The target is a Fido domain-containing protein from the Terrabacteria group, and the sequence used may be only one domain of it. Many Fido proteins are enzymes that attach AMP to other proteins.

Target sequence: MNLQEKKDYVLENLHFVPEEEKNLFDFNFVCVLTRNSVGMESGKRASLEEVVSIIRGYHVRVDETLKRSVYNHYKAYNMMLKFLNENKDKKLTEEFLKDLHAELTNGILDSGGLYRNVNIQIKGSMHTPCDYVKVYDRMKKYFYDVNHTDKSPIENAAYAHLQLAKIHPFLDGNGRLARLMLDFFLIKDGFVPISIPAKRRLEYFDLLEEFKVNKNSVPFENFIDELLNKEYDRMIEMINRYKK

The binder is a nanobody, a single antibody domain that grips mainly through three loops, CDR1 to CDR3.

Starting binder sequence: QVQLQESGGGLVQAGGSLRLSCAASGNIFIIDEMGWYRQAPGKERELVASIDNFSRTKYADSVKGRFTISRDNAKNTVYLQMNSLKPEDTAVYYCAATEMKYGILSGGYPSYYQYWGQGTQVTVSS

Modelled complex:
Amino acid sequence: MNLQEKKDYVLENLHFVPEEEKNLFDFNFVCVLTRNSVGMESGKRASLEEVVSIIRGYHVRVDETLKRSVYNHYKAYNMMLKFLNENKDKKLTEEFLKDLHAELTNGILDSGGLYRNVNIQIKGSMHTPCDYVKVYDRMKKYFYDVNHTDKSPIENAAYAHLQLAKIHPFLDGNGRLARLMLDFFLIKDGFVPISIPAKRRLEYFDLLEEFKVNKNSVPFENFIDELLNKEYDRMIEMINRYKK
Amino acid sequence: QVQLQESGGGLVQAGGSLRLSCAASGNIFIIDEMGWYRQAPGKERELVASIDNFSRTKYADSVKGRFTISRDNAKNTVYLQMNSLKPEDTAVYYCAATEMKYGILSGGYPSYYQYWGQGTQVTVSS
Repeated sequence: MNLQEKKDYVLENLHFVPEEEKNLFDFNFVCVLTRNSVGMESGKRASLEEVVSIIRGYHVRVDETLKRSVYNHYKAYNMMLKFLNENKDKKLTEEFLKDLHAELTNGILDSGGLYRNVNIQIKGSMHTPCDYVKVYDRMKKYFYDVNHTDKSPIENAAYAHLQLAKIHPFLDGNGRLARLMLDFFLIKDGFVPISIPAKRRLEYFDLLEEFKVNKNSVPFENFIDELLNKEYDRMIEMINRYKK
Repeated sequence: QVQLQESGGGLVQAGGSLRLSCAASGNIFIIDEMGWYRQAPGKERELVASIDNFSRTKYADSVKGRFTISRDNAKNTVYLQMNSLKPEDTAVYYCAATEMKYGILSGGYPSYYQYWGQGTQVTVSS
């Protein structure tokens, strides 16, 4: 099956899956997404079991900043899904993006939800993000472009991630926010969300660099397509356990 | 299903204190946030306080400094300590909880709390 056929199969057959199993699948997904995304840049990562315990409010022996980052990411993901459910036009707004950033960085960064007011350099990148005085105008164009696009759903979701990461509008948390924007636009267009695996970290950063330096989004688009296919295969496997 | 059971309501003189409890049972591992609402006669139901699994709290302005919400995760119980009670605090107090249903498969993205207790009366006499 191609991607569209997999998407259609899931939509048509999800009703075979018990509600409790759907809830467990969704909870497992957010835990995996949180584990993979929190610490992608730093390399400090909680285990999946630790992520589950943090979200459920159980005691864990994890660094306090990492623990808070894990919980914040879980809450930001839920905020994103709530926004997409409640807003029929599903338009990304500046206010909402800033609110997501504030949630991601709650109790960690004093400037949560505020664009940077200094110039920065991204570790390991040949690209220098724009002068901080240009951030507002670059983000204004970003919101217009992601909301008014002729790109395919995958192309636009990839762009939403890639361009946000390139502008780098905040002091910290841009990577986690960009990964949420990827999923925001996938869900907006009726696809499932995906998680970028921690084990593919170096490949992922190379794909971001290709866009930052050469404006070539195609490798990242192909990466997203692969991850979507894998996620749909997981869902189809679950459905087929109940379809008989 | 999640079931919520309130206790601790009653009659108290102005300036007094009460402690409300809300015990959650059933499929409790899916609970994301719990809180207290109140409804006075002829008024709309209003949020009093909320607490999430990470113990982050929110309070209505009318109760800040007087009320404290807390959570015992081991007992799946949320408490509302109400101090310096005023006649204006007279209401039915409802425990509420929301679950994580913000997934793509489970359907439904609730805007508000999905589970409610039956309520407990708090009456503050002057």

Residues are numbered sequentially along each chain, not by an antibody scheme. No binding was measured here: the structures and the rankings of the designs are all computed predictions.

The site is mostly helical. It combines greasy residues (L14, F25, F27, L81, I187, M235), tyrosines (Y71, Y74, Y77), bases (K22, R56, K67, R68, K75, K82) and a few acids (E19, D26, E103). In the starting model, the binder's CDR1 and CDR2 faced the tyrosines and bases, while its CDR3 covered the greasy patch around L14, F25 and M235 and reached L81. Both chains have an R56, so its owner is always stated.

Design 1: N27D and N53L

Grafting N27D (CDR1) and N53L (CDR2) onto the running best, here the starting binder, was predicted to loosen its grip on the target. N27 had made no steady contact. N53 had bonded to the backbone of target I55 and lain against R56 and Y71. The model of the variant was too uncertain to show new contacts. Leucine cannot hydrogen-bond through its side chain, which may have contributed. The starting binder was kept.

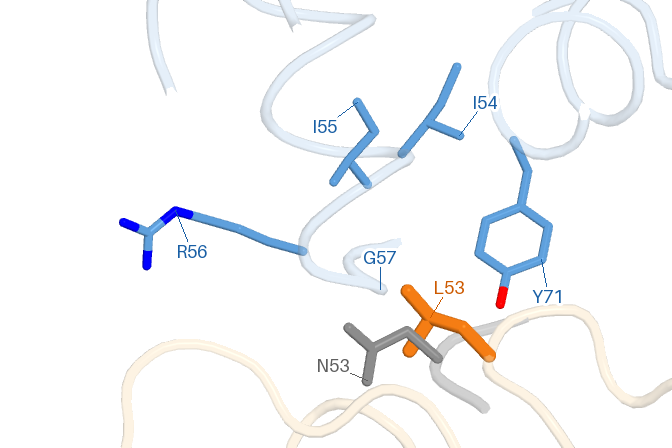
N53L in close-up, with the old side chain gray, the new one orange and target residues I55, R56 and Y71 among those in blue. These views use one predicted model apiece and draw its polar contacts as dashes; some don't hold up in repeat predictions, and the text doesn't count them.

Design 2: Y102H and S106D

There was reason to expect, from the model, that Y102H and S106D, both in CDR3, would make binding to the target neither stronger nor weaker. Y102 had rested on N78; H102 turned to F27, V30 and Y74, with a hydrogen bond to Y74. D106 kept its backbone bond to D26 but lost contact with K22 and placed one acid beside another. That repulsion may have offset what the histidine gained. The running best was unchanged.

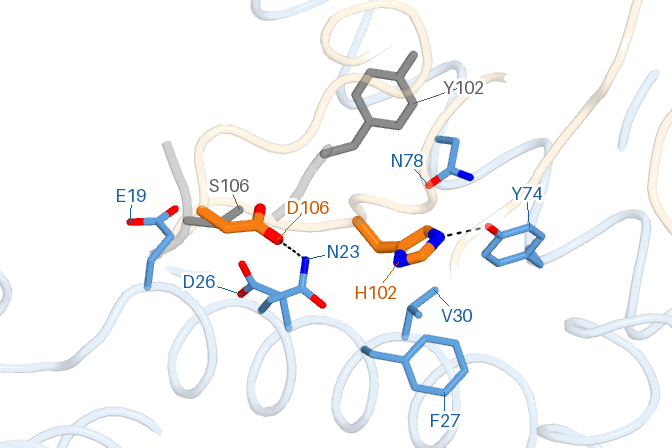
Y102H and S106D, with target residues D26, F27, Y74 and N78 among those drawn.

Design 3: D32E, N53L, M100K and G103Y

Binder with D32E, N53L, M100K and G103Y — predicted to be a far weaker hit than the running best. D32 in CDR1 had bonded to Y74 and paired with K75, N53 had held the I55 backbone, and M100 in CDR3 had covered F27; G103 had only grazed D26 and L81. No reliable pose emerged, so the contacts cannot say which mutation mattered. A lysine in place of M100 would put a charge where a greasy side chain had met F27, a possible factor. The design was dropped.

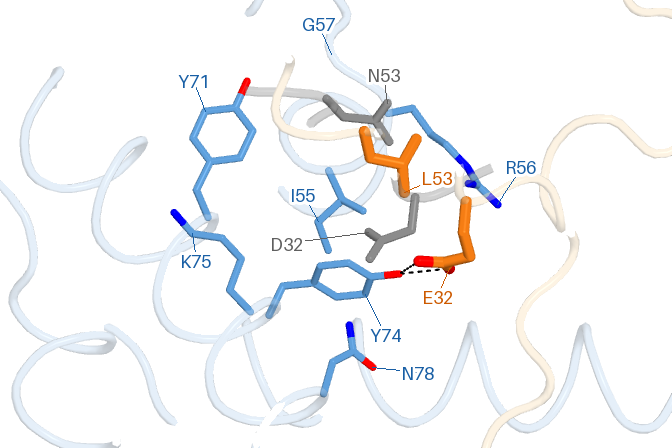
D32E and N53L, with target residues I55, Y71, Y74 and K75 among those drawn.

Design 4: F54P and Y109S

Grafting F54P (CDR2) and Y109S (CDR3) onto the running best was predicted to loosen its grip on the target. F54 had lain across K67, R68 and Y71, and Y109 had rested on L81 and N85. The variant's own contacts could not be read with confidence. Both replacements are smaller and lack an aromatic ring, so lost contact surface is a plausible cause. The running best stood.

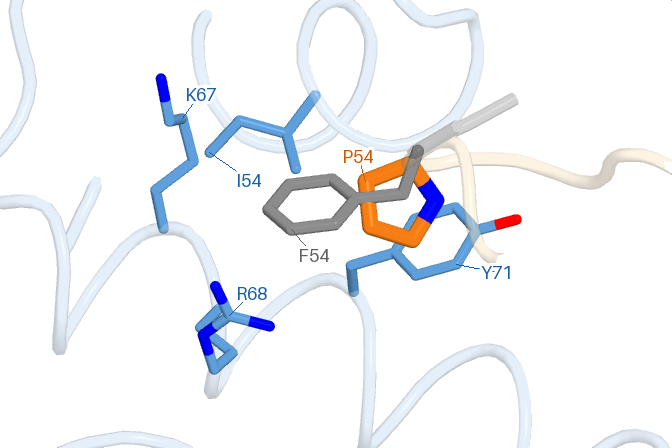
F54P, the variant laid onto the earlier design's pose, near target residues K67, R68 and Y71.

Design 5: Y102F and P110L

There was reason to expect, from the model, that Y102F and P110L, both in CDR3, would make binding to the target stronger. F102 kept N78 and added L81, while L110, like P110 before it, made only light contact, now with K82 and N85. Elsewhere, D32 gained a salt bridge with target R56 and M100 let go of F27. Losing the tyrosine's hydroxyl may suit the greasy L81, but the two mutations were not separated. This design became the running best.

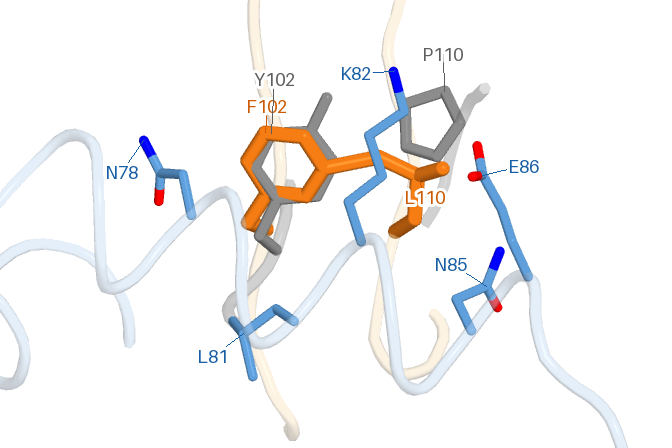
Y102F and P110L, with target residues N78, L81, K82 and N85 among those drawn.

Design 6: F102H and L110I

Binder with F102H and L110I — predicted to be a weaker hit than the running best. H102 still touched N78 but lost L81, and I110 made no steady contact. Y109 picked up K82, while the salt bridge between D32 and target R56 disappeared. Histidine is more polar than phenylalanine, so it probably suited L81 less well. The running best did not change.

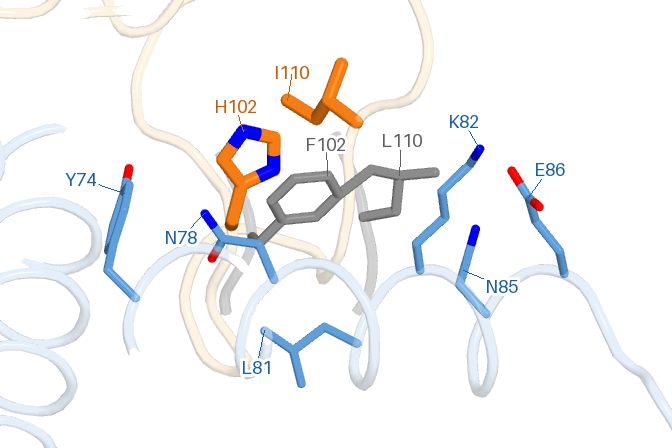
F102H and L110I, with target residues N78, L81, K82 and N85 among those drawn.

Design 7: D32I and S106K

Grafting D32I (CDR1) and S106K (CDR3) onto the running best was predicted to loosen its grip on the target by a large margin. D32 had paired with target R56 and hydrogen-bonded to Y74; S106 had bonded to D26 through both backbone and side chain. The variant gave no trustworthy pose. Isoleucine has no charge to offer R56, which probably hurt, though K106 may share the blame. The design was set aside.

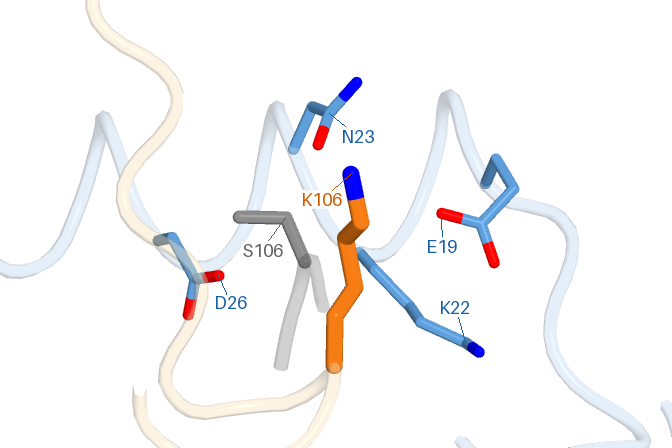
S106K, with target residues E19, K22, N23 and D26.

Design 8: D52S and F102V

There was reason to expect, from the model, that D52S (CDR2) and F102V (CDR3) would make binding to the target much weaker. S52 kept a hydrogen bond to Y71 but lost its packing there and the salt bridge D52 had made with K75. V102 still met N78 and L81. The binder's R56 gained N106, and D32 lost its packing on Y74. Serine's missing charge may have mattered, but these contacts do not account for so large a drop. The running best was retained.

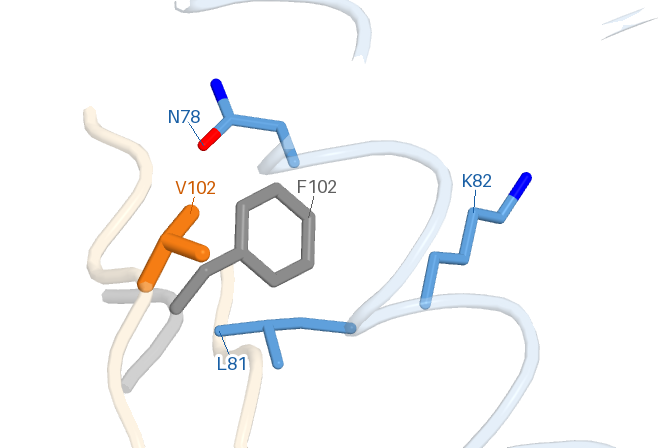
F102V, with target residues N78, L81 and K82.

Design 9: D32M and F102L

Binder with D32M and F102L — predicted to be a weaker hit than the running best. M32 still rested on Y74 but lost the hydrogen bond there and the salt bridge with target R56. L102 left N78 and L81 for D26, V30 and Y77. Small gains appeared elsewhere, including I30 against F27. Methionine is uncharged, so the lost pairing with R56 is a likely part of the cause. The design was not carried forward.

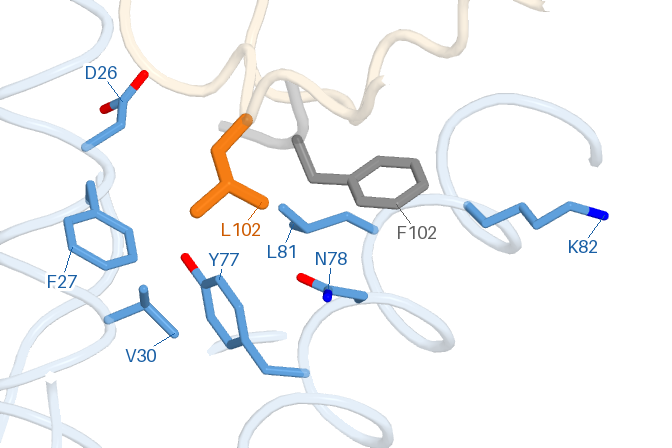
F102L, with target residues D26, V30, Y77, N78 and L81 among those drawn.

Design 10: R56Y and L105V

Grafting R56Y (CDR2) and L105V (CDR3) onto the running best was predicted to loosen its grip on the target. Y56 made more contacts than the arginine had, reaching R68, Y71, N72 and N106, but gave up the salt bridge with E103. V105 kept every contact of L105, including the backbone bond to D26. N73 lost its bond to the G57 backbone. Tyrosine cannot replace arginine's positive charge opposite E103, which may explain part of the result. The running best remained in place.

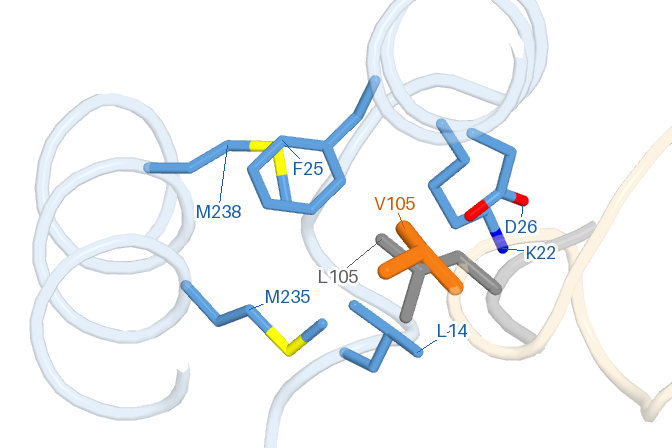
L105V, with target residues L14, K22, F25, D26, M235 and M238.

Design 11: F29G, G103L, S106Q and Y109K

There was reason to expect, from the model, that F29G (CDR1) with G103L, S106Q and Y109K (all CDR3) would make binding to the target much weaker. F29 had covered F27, V52, R56 and Y58; G29 touched nothing steadily. Q106 lost the bonds to D26, and K109 only brushed N85. L103 did reach E19, and D32 swapped target R56 for K75 while losing Y74. Glycine has no side chain to fill the space F29 left, a probable factor among four. The running best held.

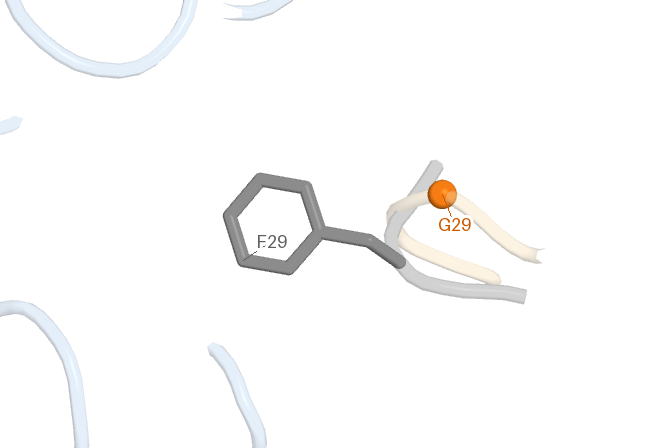
F29G, the old binder laid onto the new pose, with no target residue close enough to be drawn.

Design 12: I30F and M100V

Binder with I30F and M100V — predicted to be a far stronger hit than the running best. I30 in CDR1 had only grazed target R56, whereas F30 lay against N23 and F27. In CDR3, M100 had made no steady contact and V100 just brushed N78. I31 gained a backbone bond to R56, while F29 lost Y58 and D52 lost K75. A large aromatic side chain plausibly suits F27, though the pair was tested together. This design became the running best.

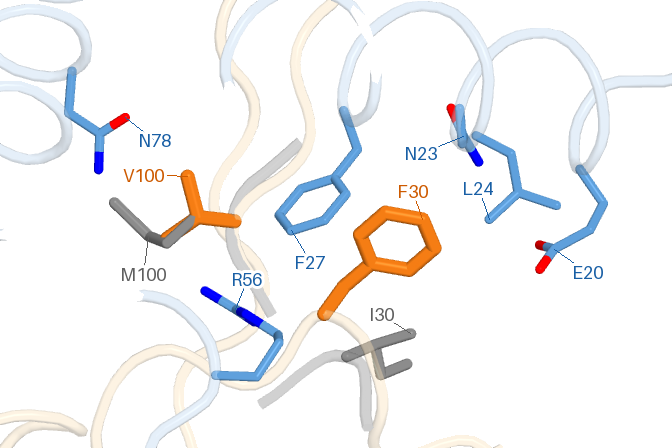
I30F and M100V, with target residues N23, L24, F27 and N78 among those drawn.

Design 13: G103L, S106Q, Y112E and Y113T

Grafting G103L, S106Q, Y112E and Y113T, all in CDR3, onto the running best was predicted to improve its grip on the target. Q106 settled on L14 and K22, which S106 had scarcely reached. E112 formed a salt bridge with K82, where Y112 had only packed. L103 still just grazed D26, and T113, like Y113, touched nothing. I104 gained I187 and Y109 gained L81, while L110 lost a backbone bond to N85. The opposite charges of E112 and K82 may have helped, but no mutation was isolated. This design became the running best.

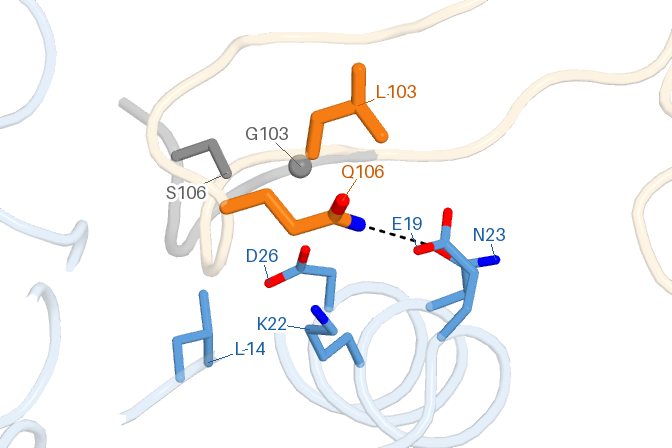
G103L and S106Q, with target residues L14, E19, K22, N23 and D26.

Design 14: N27Y, I31L, F54I and Y109I

There was reason to expect, from the model, that N27Y and I31L (CDR1), F54I (CDR2) and Y109I (CDR3) would make binding to the target much weaker. Y27 gained a hydrogen bond to E20, and L31 kept its backbone bond to R56. I54 lost R68 but kept K67 and Y71. Y109 had spanned L81, L84, N85, K90 and I187; I109 only brushed N85. Isoleucine is smaller than tyrosine, so that lost coverage is a likely contributor. The design was discarded.

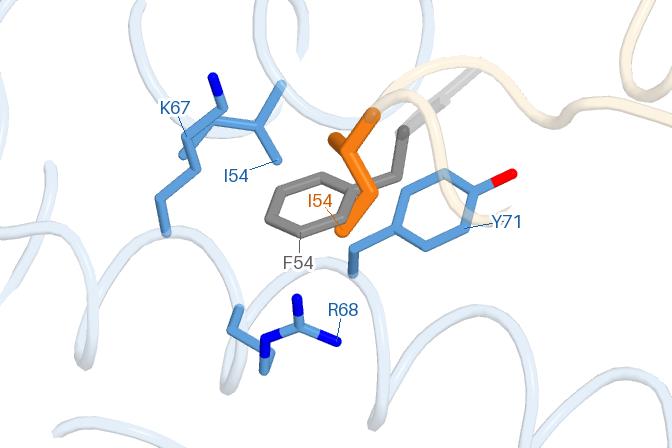
F54I, with target residues I54, K67, R68 and Y71.

Design 15: D32Y and F102K

Binder with D32Y and F102K — predicted to be a far weaker hit than the running best. D32 had paired with target R56 and bonded to Y74, and F102 had by now settled among D26, V30, Y74, Y77, N78 and L81. No dependable pose was found for the variant. Lysine's charge is a poor match for the greasy part of that pocket, a plausible reason, though D32Y also removed an acid. The running best was left as it was.

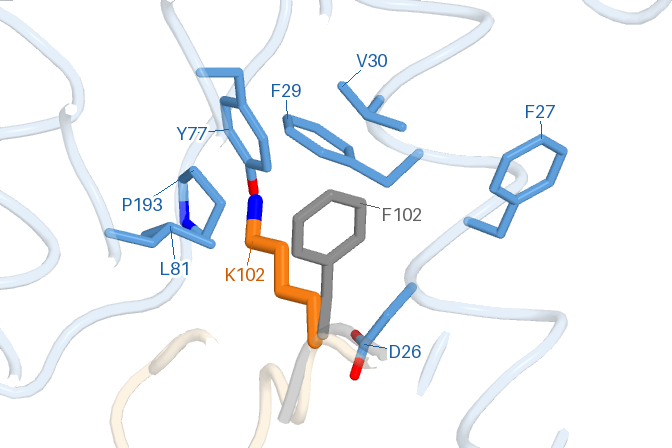
F102K, the variant laid onto the earlier design's pose, with target residues D26, V30, Y77 and L81 among those drawn.

Design 16: F30I and L110I

Grafting F30I (CDR1) and L110I (CDR3) onto the running best was predicted to loosen its grip on the target. F30 had covered N23, L24 and F27; I30 only grazed R56. I110 kept L81 and K82 and exchanged N85 for N78. D32 gained K75, but I31 lost its backbone bond to R56. Isoleucine is smaller than phenylalanine and not aromatic, which probably cost contact with F27. The running best was not replaced.

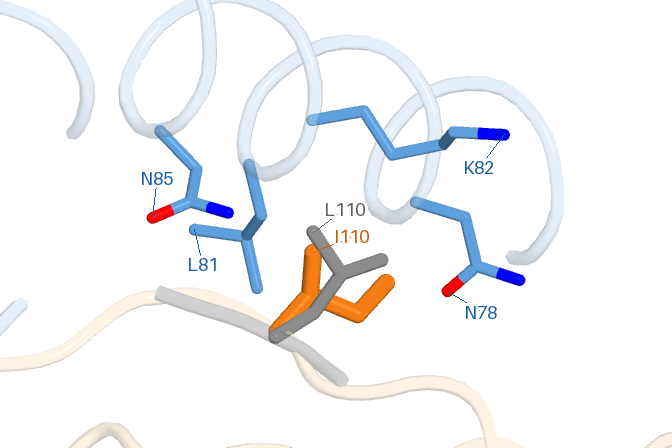
L110I, with target residues N78, L81, K82 and N85.

The overall best

Design 13 finished as the overall best, predicted to bind far more strongly than the starting binder. It carries I30F, M100V, Y102F, G103L, S106Q, P110L, Y112E and Y113T.

Final binder sequence: QVQLQESGGGLVQAGGSLRLSCAASGNIFFIDEMGWYRQAPGKERELVASIDNFSRTKYADSVKGRFTISRDNAKNTVYLQMNSLKPEDTAVYYCAATEVKFLILQGGYLSETQYWGQGTQVTVSS

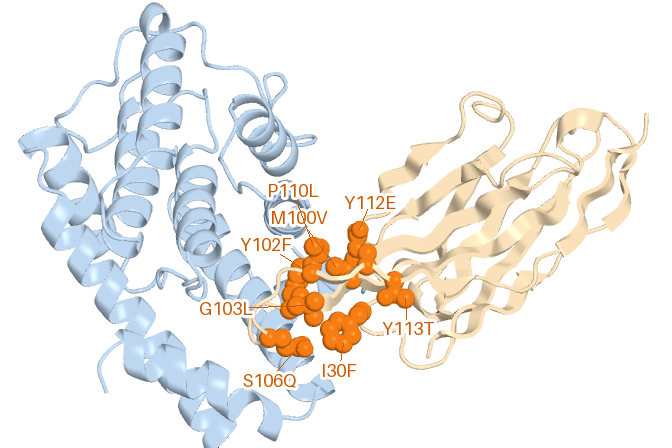
The whole final complex, with the target pale blue, the binder pale orange and the side chains that differ from the start shown as orange spheres.

What this target wants from a binder

The predictions favor an acid at binder position 32, facing target R56, K75 and Y74: E, I, M and Y all appeared there in weaker designs, though always with other mutations. They favor large aromatics at 30, against F27, and at 102, near N78 and L81. Position 30 has support in both directions, since F came in with a gain and its removal with a loss. At 102, H was once neutral, while V, L and K came only with losses.

Keeping F54 over K67, R68 and Y71, and Y109 over L81 and its neighbors, also looks favorable, as does N53, which can bond to the I55 backbone. L110 and E112 appear to suit the area around K82, and Q106 the L14 and K22 corner, but Q106 also occurred in a much weaker design, so its value depends on context.

The predictions advise against losing the acid at 32, shrinking the aromatics, or placing lysine at 102 or 106. Because every design combined mutations, these remain leads to test singly.